# Mutating a minibinder against a RutC family protein

The target was a RutC family protein from Dikarya.

Target sequence: MSKAGNTVYIAGMRGIYPSNDTLAPVGIDRIRQAYANMIQLAELAGTDRFSAVRLVVYTTDMYRYRPLCNQAQTEFWGNDPNRHPPRTIIEVQRLKDDDIVEVEGTFLAP

Starting binder sequence: GVSITVTDNSAKLSIDGGDLFAYMKEGNKVIIFTLHRIKEKREKKEREIEEYVKKNYPDIEVIFKSP

All structures here, and every gain, loss or neutral effect, were computed rather than measured.

## 1. Lys41→Asn

Lys41→Asn, in the binder's first helix, left predicted binding unchanged. The lysine had formed a salt bridge with target Asp21. Asparagine hydrogen-bonded to the same residue, as did binder His36, which may have made up for the lost charge pairing. The starting design remained the parent.

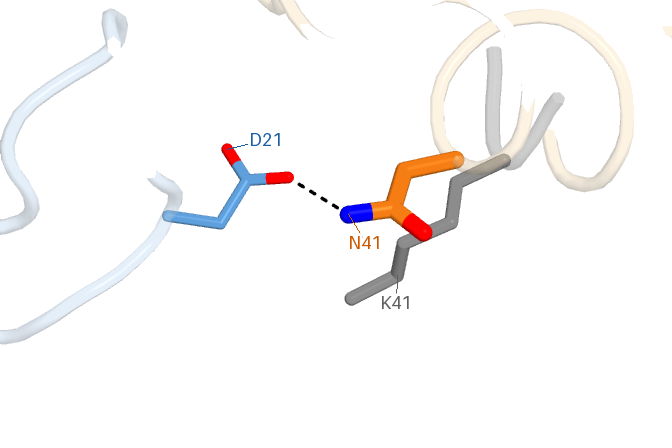
Lys41→Asn beside target Asp21, with the old side chain in gray, the new one in orange and the target in blue. Throughout, dashed lines are the polar contacts of just the one model drawn; the description keeps to bonds found in a majority of the models.

## 2. Ala22→Pro

Ala22→Pro, in the third strand, caused a large predicted loss. Alanine had rested against target Ile10 and Leu41, whereas the mutant could not be placed reliably on the target. Proline restricts the backbone and lacks an amide hydrogen, so it probably distorted the strand just where binder Tyr23 paired with target Tyr9.

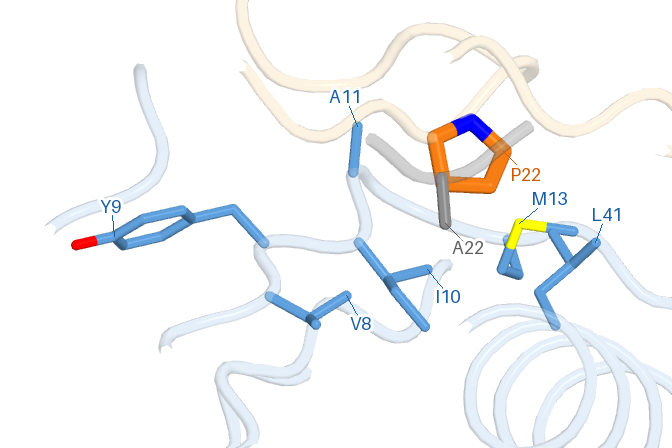
Ala22→Pro among target Val8, Tyr9, Ile10, Ala11, Met13 and Leu41.

## 3. Phe21→Lys

With Phe21→Lys, on the same strand, the design was less likely to bind, by the model. Phenylalanine had only grazed target Ile10, Ala11, Met13 and Leu41, and the mutant had no dependable bound structure. Such light contacts explain little, though a charge may have been costly in these nonpolar surroundings.

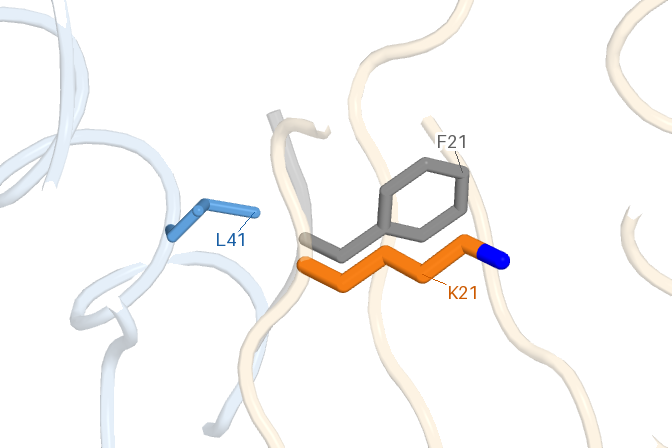
Phe21→Lys near target Leu41.

## 4. Leu35→Ser and Arg37→Asn

The loop mutations Leu35→Ser and Arg37→Asn together reduced predicted binding. Leu35 had nestled among target Pro18, Asn37, Gln40 and Leu41, while Arg37 lay against target Pro18 and Ser19 and made a backbone hydrogen bond with Pro18. The mutant's placement was uncertain. Loss of leucine's nonpolar bulk is a plausible cause, but neither mutation was tested alone.

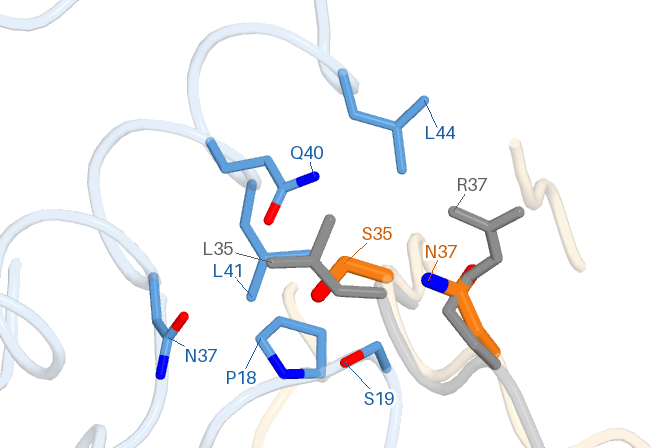
Leu35→Ser and Arg37→Asn with target Pro18, Ser19, Asn37, Gln40, Leu41 and Leu44.

## 5. Tyr23→Phe

Tyr23→Phe, in the third strand, was predicted to be tolerated. Both residues leaned on target Tyr9 and shared a backbone hydrogen bond with it. Neither interaction required the binder's hydroxyl group, which suggests why removing it made no difference. The parent was kept.

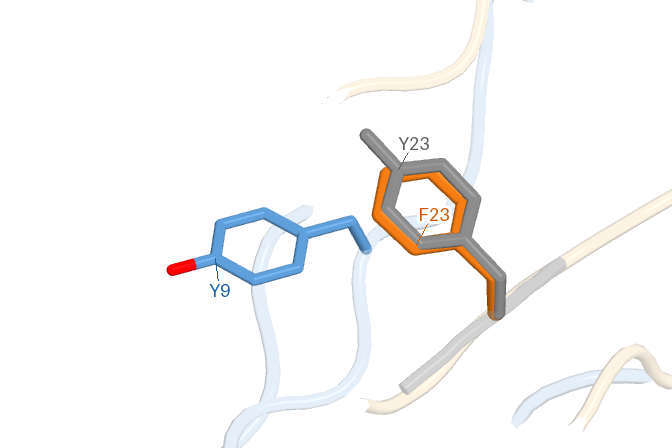
Tyr23→Phe beside target Tyr9.

## 6. Leu35→Tyr and Ile38→Arg

The calculation disfavored the loop pair Leu35→Tyr and Ile38→Arg. In the parent, Leu35 sat between target Pro18 and the helix bearing Asn37, Gln40 and Leu41, and Ile38 touched target Asn20. No convincing complex emerged for the mutant. Tyrosine may have been too large or polar for leucine's site, although the new arginine could equally have been responsible.

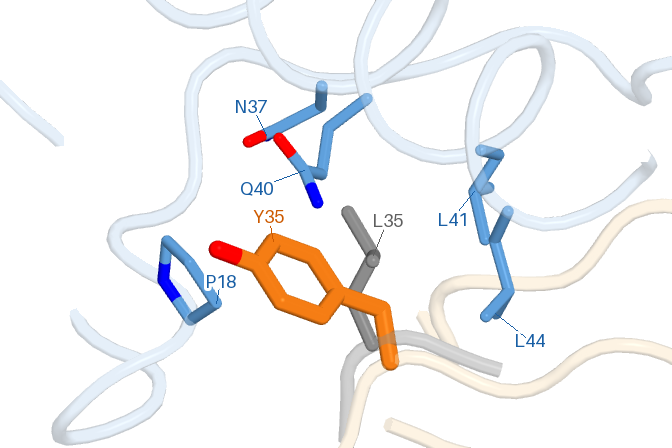
Leu35→Tyr among target Pro18, Asn37, Gln40, Leu41 and Leu44.

## 7. Ala22→Val and Leu35→Phe

Combining Ala22→Val in the third strand with Leu35→Phe in the loop was predicted to be severely damaging. Both original residues had contacted target Leu41, and the mutant lacked a reliable binding arrangement. The replacements were nonpolar but larger, so crowding around that target leucine is a reasonable inference. How much each contributed is unknown.

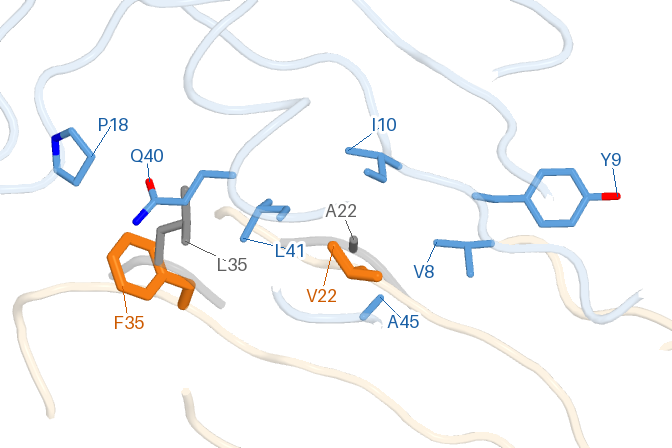
Ala22→Val and Leu35→Phe with target Val8, Tyr9, Ile10, Pro18, Gln40, Leu41 and Ala45.

## 8. Asp19→Gln and Arg37→Gln

Predicted binding held steady after Asp19→Gln and Arg37→Gln, in two binder loops. Gln19 gave up the salt bridge to target Arg14 but still lay against Arg14 and Ile16. Gln37 preserved arginine's contacts with target Pro18 and Ser19, including the backbone hydrogen bond. Elsewhere, binder Ile38 reached target Asp21, and binder Ser10 left target Tyr9. Neither charge seemed essential, and the parent stayed in place.

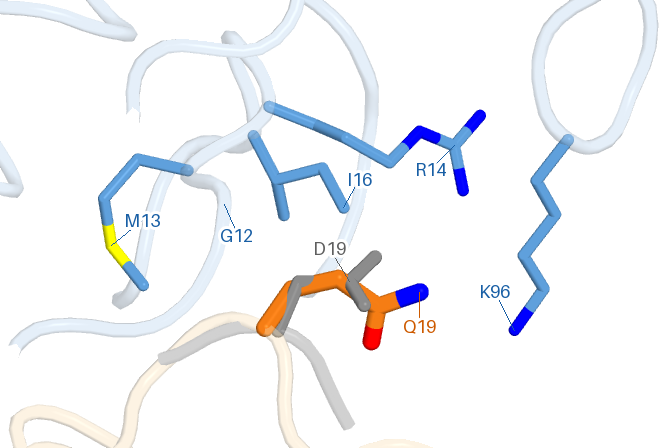
Asp19→Gln near target Gly12, Met13, Arg14, Ile16 and Lys96.

## 9. Glu26→Arg

Glu26→Arg, a charge reversal in the third strand, was neutral in the calculation. Glutamate had hydrogen-bonded to target Asn6; arginine rested on Asn6 and bonded to the backbone of target Pro110. Again binder Ile38 gained target Asp21, while Ser10 lost target Tyr9. One polar contact apparently substituted for another, and the mutation was not retained.

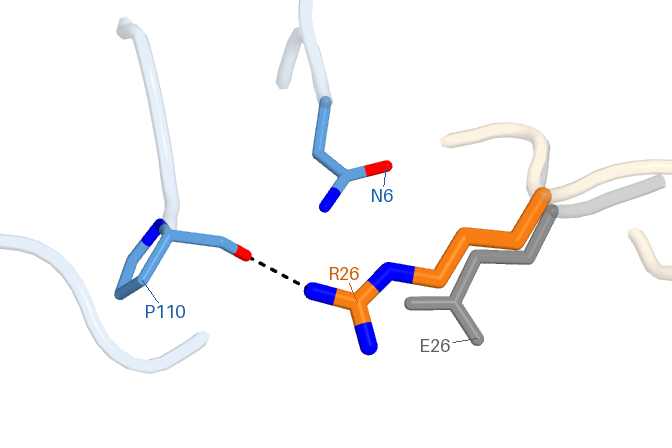
Glu26→Arg with target Asn6 and Pro110.

## 10. His36→Leu and Arg37→Gln

The neighboring loop mutations His36→Leu and Arg37→Gln improved predicted binding. Histidine had only brushed target Pro18 and Asp21, whereas leucine settled against Asp21. Gln37 kept the backbone hydrogen bond to target Pro18 and the packing against Pro18 and Ser19.

The binder also shifted. Its Asp19 gained a salt bridge to target Lys96 and stopped packing against Arg14, though their charges stayed paired. Binder Leu20 traded target Asn37 for Ile16, and Ser10 left target Tyr9. Because Arg37→Gln had been part of a neutral pair in mutant 8, a closer fit by Leu36 is the likelier explanation, but it was not isolated. This mutant became the parent.

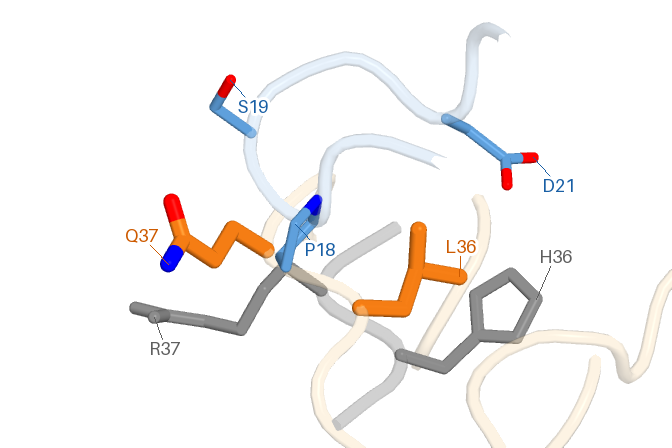
His36→Leu and Arg37→Gln beside target Pro18, Ser19 and Asp21.

## 11. Asn9→Leu and Glu26→His

Asn9→Leu in a loop and Glu26→His in the third strand produced a predicted loss. In the new parent, Glu26 formed a salt bridge with target Lys3; histidine found no lasting partner, and the binder moved. Binder position 9 had no steady target contact before or after. The missing bridge may have mattered, but so may an effect of leucine on the binder's own loop.

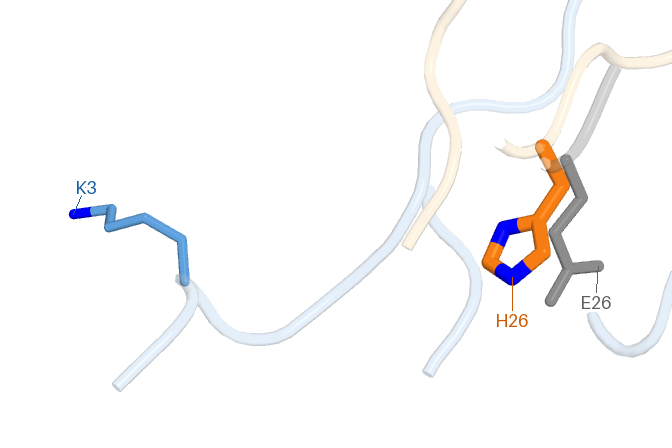
Glu26→His near target Lys3.

## 12. Glu26→Gly and Gln37→Ser

With Glu26→Gly in the strand and Gln37→Ser in the loop, predicted binding was sharply reduced. The mutations removed the side chain that paired with target Lys3 and shortened the residue lying along target Pro18 and Ser19. No trustworthy bound structure resulted. Glycine can loosen a strand and serine offers little packing surface, so either could have contributed.

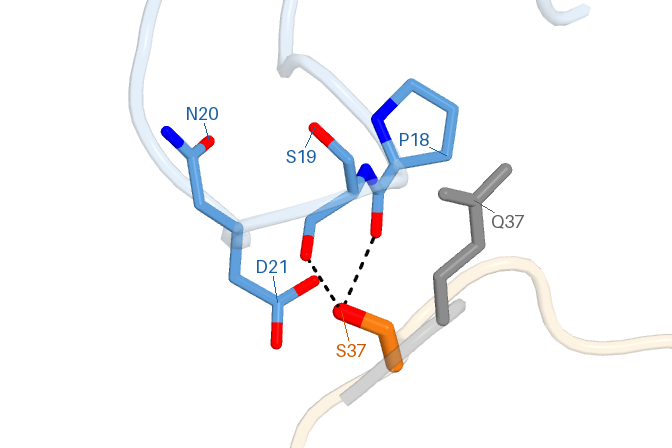
Gln37→Ser beside target Pro18, Ser19, Asn20 and Asp21.

## 13. Asp19→Arg and Leu20→Phe

Asp19→Arg and Leu20→Phe, adjacent in a loop, were disfavored by the calculation. Aspartate had bridged to target Arg14 and Lys96, whereas arginine put a positive charge against Arg14. Phe20 kept leucine's contacts with target Ile16 and Pro18.

As the binder shifted, its Leu36 lost target Asp21, while Ala22 regained target Ile10 and Tyr23 recovered its packing and backbone bond with target Tyr9. Charge repulsion plausibly outweighed these recoveries, though a cost from phenylalanine cannot be excluded.

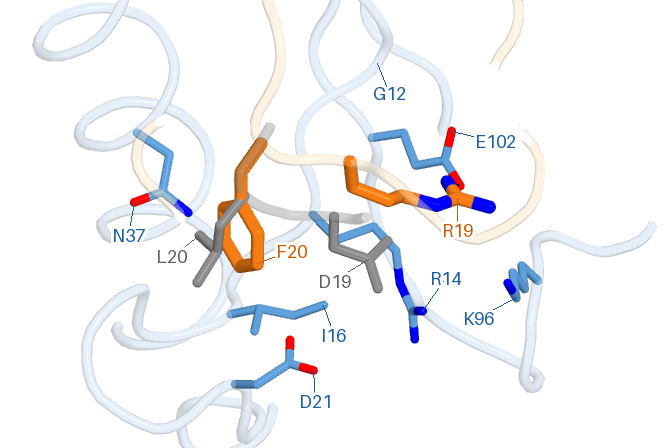
Asp19→Arg and Leu20→Phe with target residues including Arg14, Ile16, Asp21 and Lys96.

## 14. Tyr23→Ser

Tyr23→Ser, in the third strand, gave a predicted gain. In the parent, tyrosine made only glancing contact with target Met1. With serine, the binder repositioned and restored the backbone hydrogen bond to target Tyr9, against which binder Ser10 and Lys12 now packed. Binder Asp19 again rested on target Arg14 but lost its bridge to Lys96.

Tyrosine and phenylalanine had both supported this backbone bond in other designs, so serine was not required for it. The smaller side chain may simply have eased strand pairing in this parent. The mutation was carried forward.

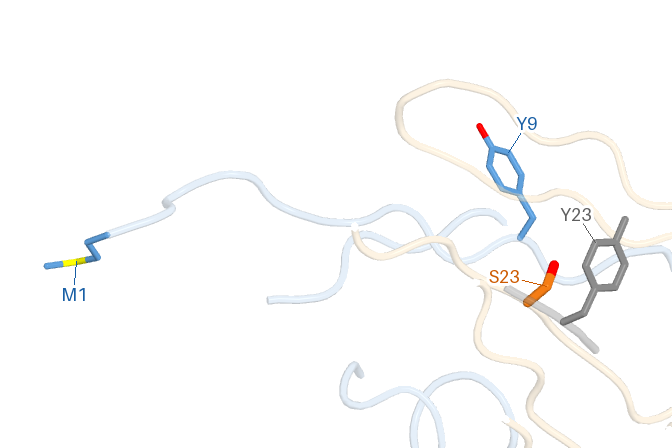
Tyr23→Ser with target Met1 and Tyr9.

## 15. Phe33→Leu

Phe33→Leu, in the fourth strand, made the design more likely to bind, by the model. Leucine covered target Leu44 and Ala45, as phenylalanine had. Around it, binder Met24 reached Ala45 and binder Lys65 hydrogen-bonded to the backbone of Leu44. Binder Asp19 regained its bridge to target Lys96 in place of packing against Arg14, and Ser10 and Lys12 withdrew from target Tyr9.

A smaller nonpolar side chain may have let neighboring residues approach the target helix. This mutant became the parent.

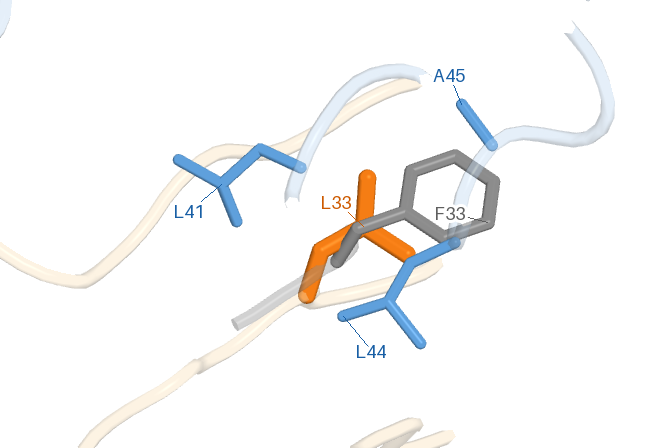
Phe33→Leu against target Leu41, Leu44 and Ala45.

## 16. Ala22→Ser

Ala22→Ser, in the third strand, had no appreciable effect on predicted binding. Serine sat against target Leu41 just as alanine had. Alongside the proline and valine-containing mutants, this suggests that small size and backbone compatibility mattered more here than strict nonpolarity. Alanine was retained.

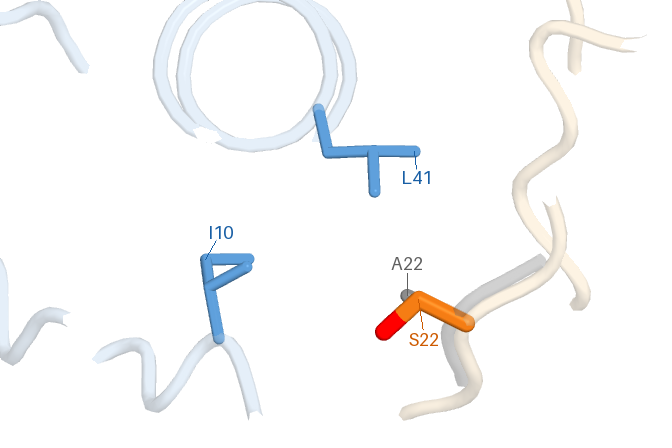
Ala22→Ser near target Ile10 and Leu41.

## 17. Glu26→Gln and Gly27→Asn

Glu26→Gln and Gly27→Asn, where the third strand runs into a loop, were predicted to be tolerated. In this parent, Glu26 no longer paired with target Lys3 and merely skimmed Met1, while Gly27 brushed target Ser2. Neither replacement made a persistent contact, but there was apparently little to lose. The parent was kept.

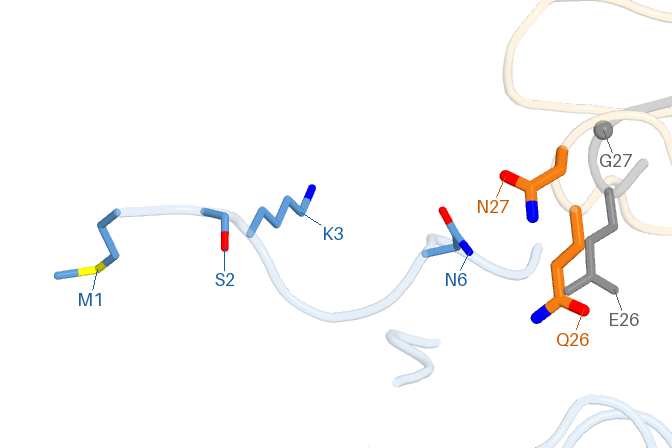
Glu26→Gln and Gly27→Asn near target Met1, Ser2, Lys3 and Asn6.

## 18. Glu26→Leu and Ser66→His

Glu26→Leu in the third strand and Ser66→His near the binder's C-terminus left predicted binding about the same. Position 26 exchanged a faint contact with target Met1 for one with Asn6, and position 66 remained at the fringe of target Leu44. Both sites seemed peripheral, and neither mutation was adopted.

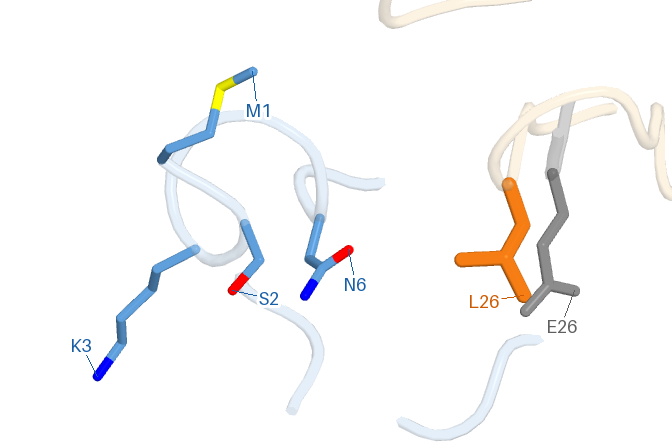
Glu26→Leu near target Met1, Ser2, Lys3 and Asn6.

## The resulting design and the target's preferences

The best design was mutant 15, carrying Tyr23→Ser, Phe33→Leu, His36→Leu and Arg37→Gln. Its predicted binding was greatly improved over the start, and its interface was modelled with confidence.

Final binder sequence: GVSITVTDNSAKLSIDGGDLFASMKEGNKVIILTLLQIKEKREKKEREIEEYVKKNYPDIEVIFKSP

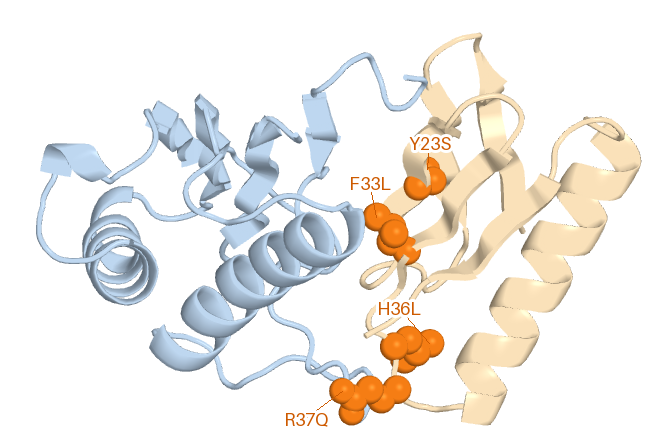
The whole final complex, with the target in pale blue, the binder in pale orange and the side chains that differ from the start as orange spheres.

Along the target helix from Asn37 to Ala45, the predictions favor modestly sized, mostly nonpolar binder residues: alanine or serine at 22 against Leu41, leucine at 33 against Leu44 and Ala45, and leucine at 35 between the helix and target Pro18. Binder Met24, Lys65 and Pro67 extend this patch, and serine is preferred to tyrosine at 23.

Along the target loop from Arg14 to Asp21, they favor close packing supported by polar bonds. Binder Leu20 covers target Ile16 and Pro18, while the Leu36 and Gln37 pair supplies packing against target Asp21 and a backbone bond to Pro18. Binder Ile38 meets target Asn20, and lysine or asparagine at 41 can partner target Asp21. Aspartate at 19 complements target Arg14 and Lys96, although glutamine was tolerated in a double mutant.

The predictions argue against proline at binder position 22 and lysine at 21. With less certainty, since the evidence came from paired mutations, they also discourage a positive charge at 19, valine at 22, serine or aromatic rings at 35, glycine at 26 and short side chains at 37.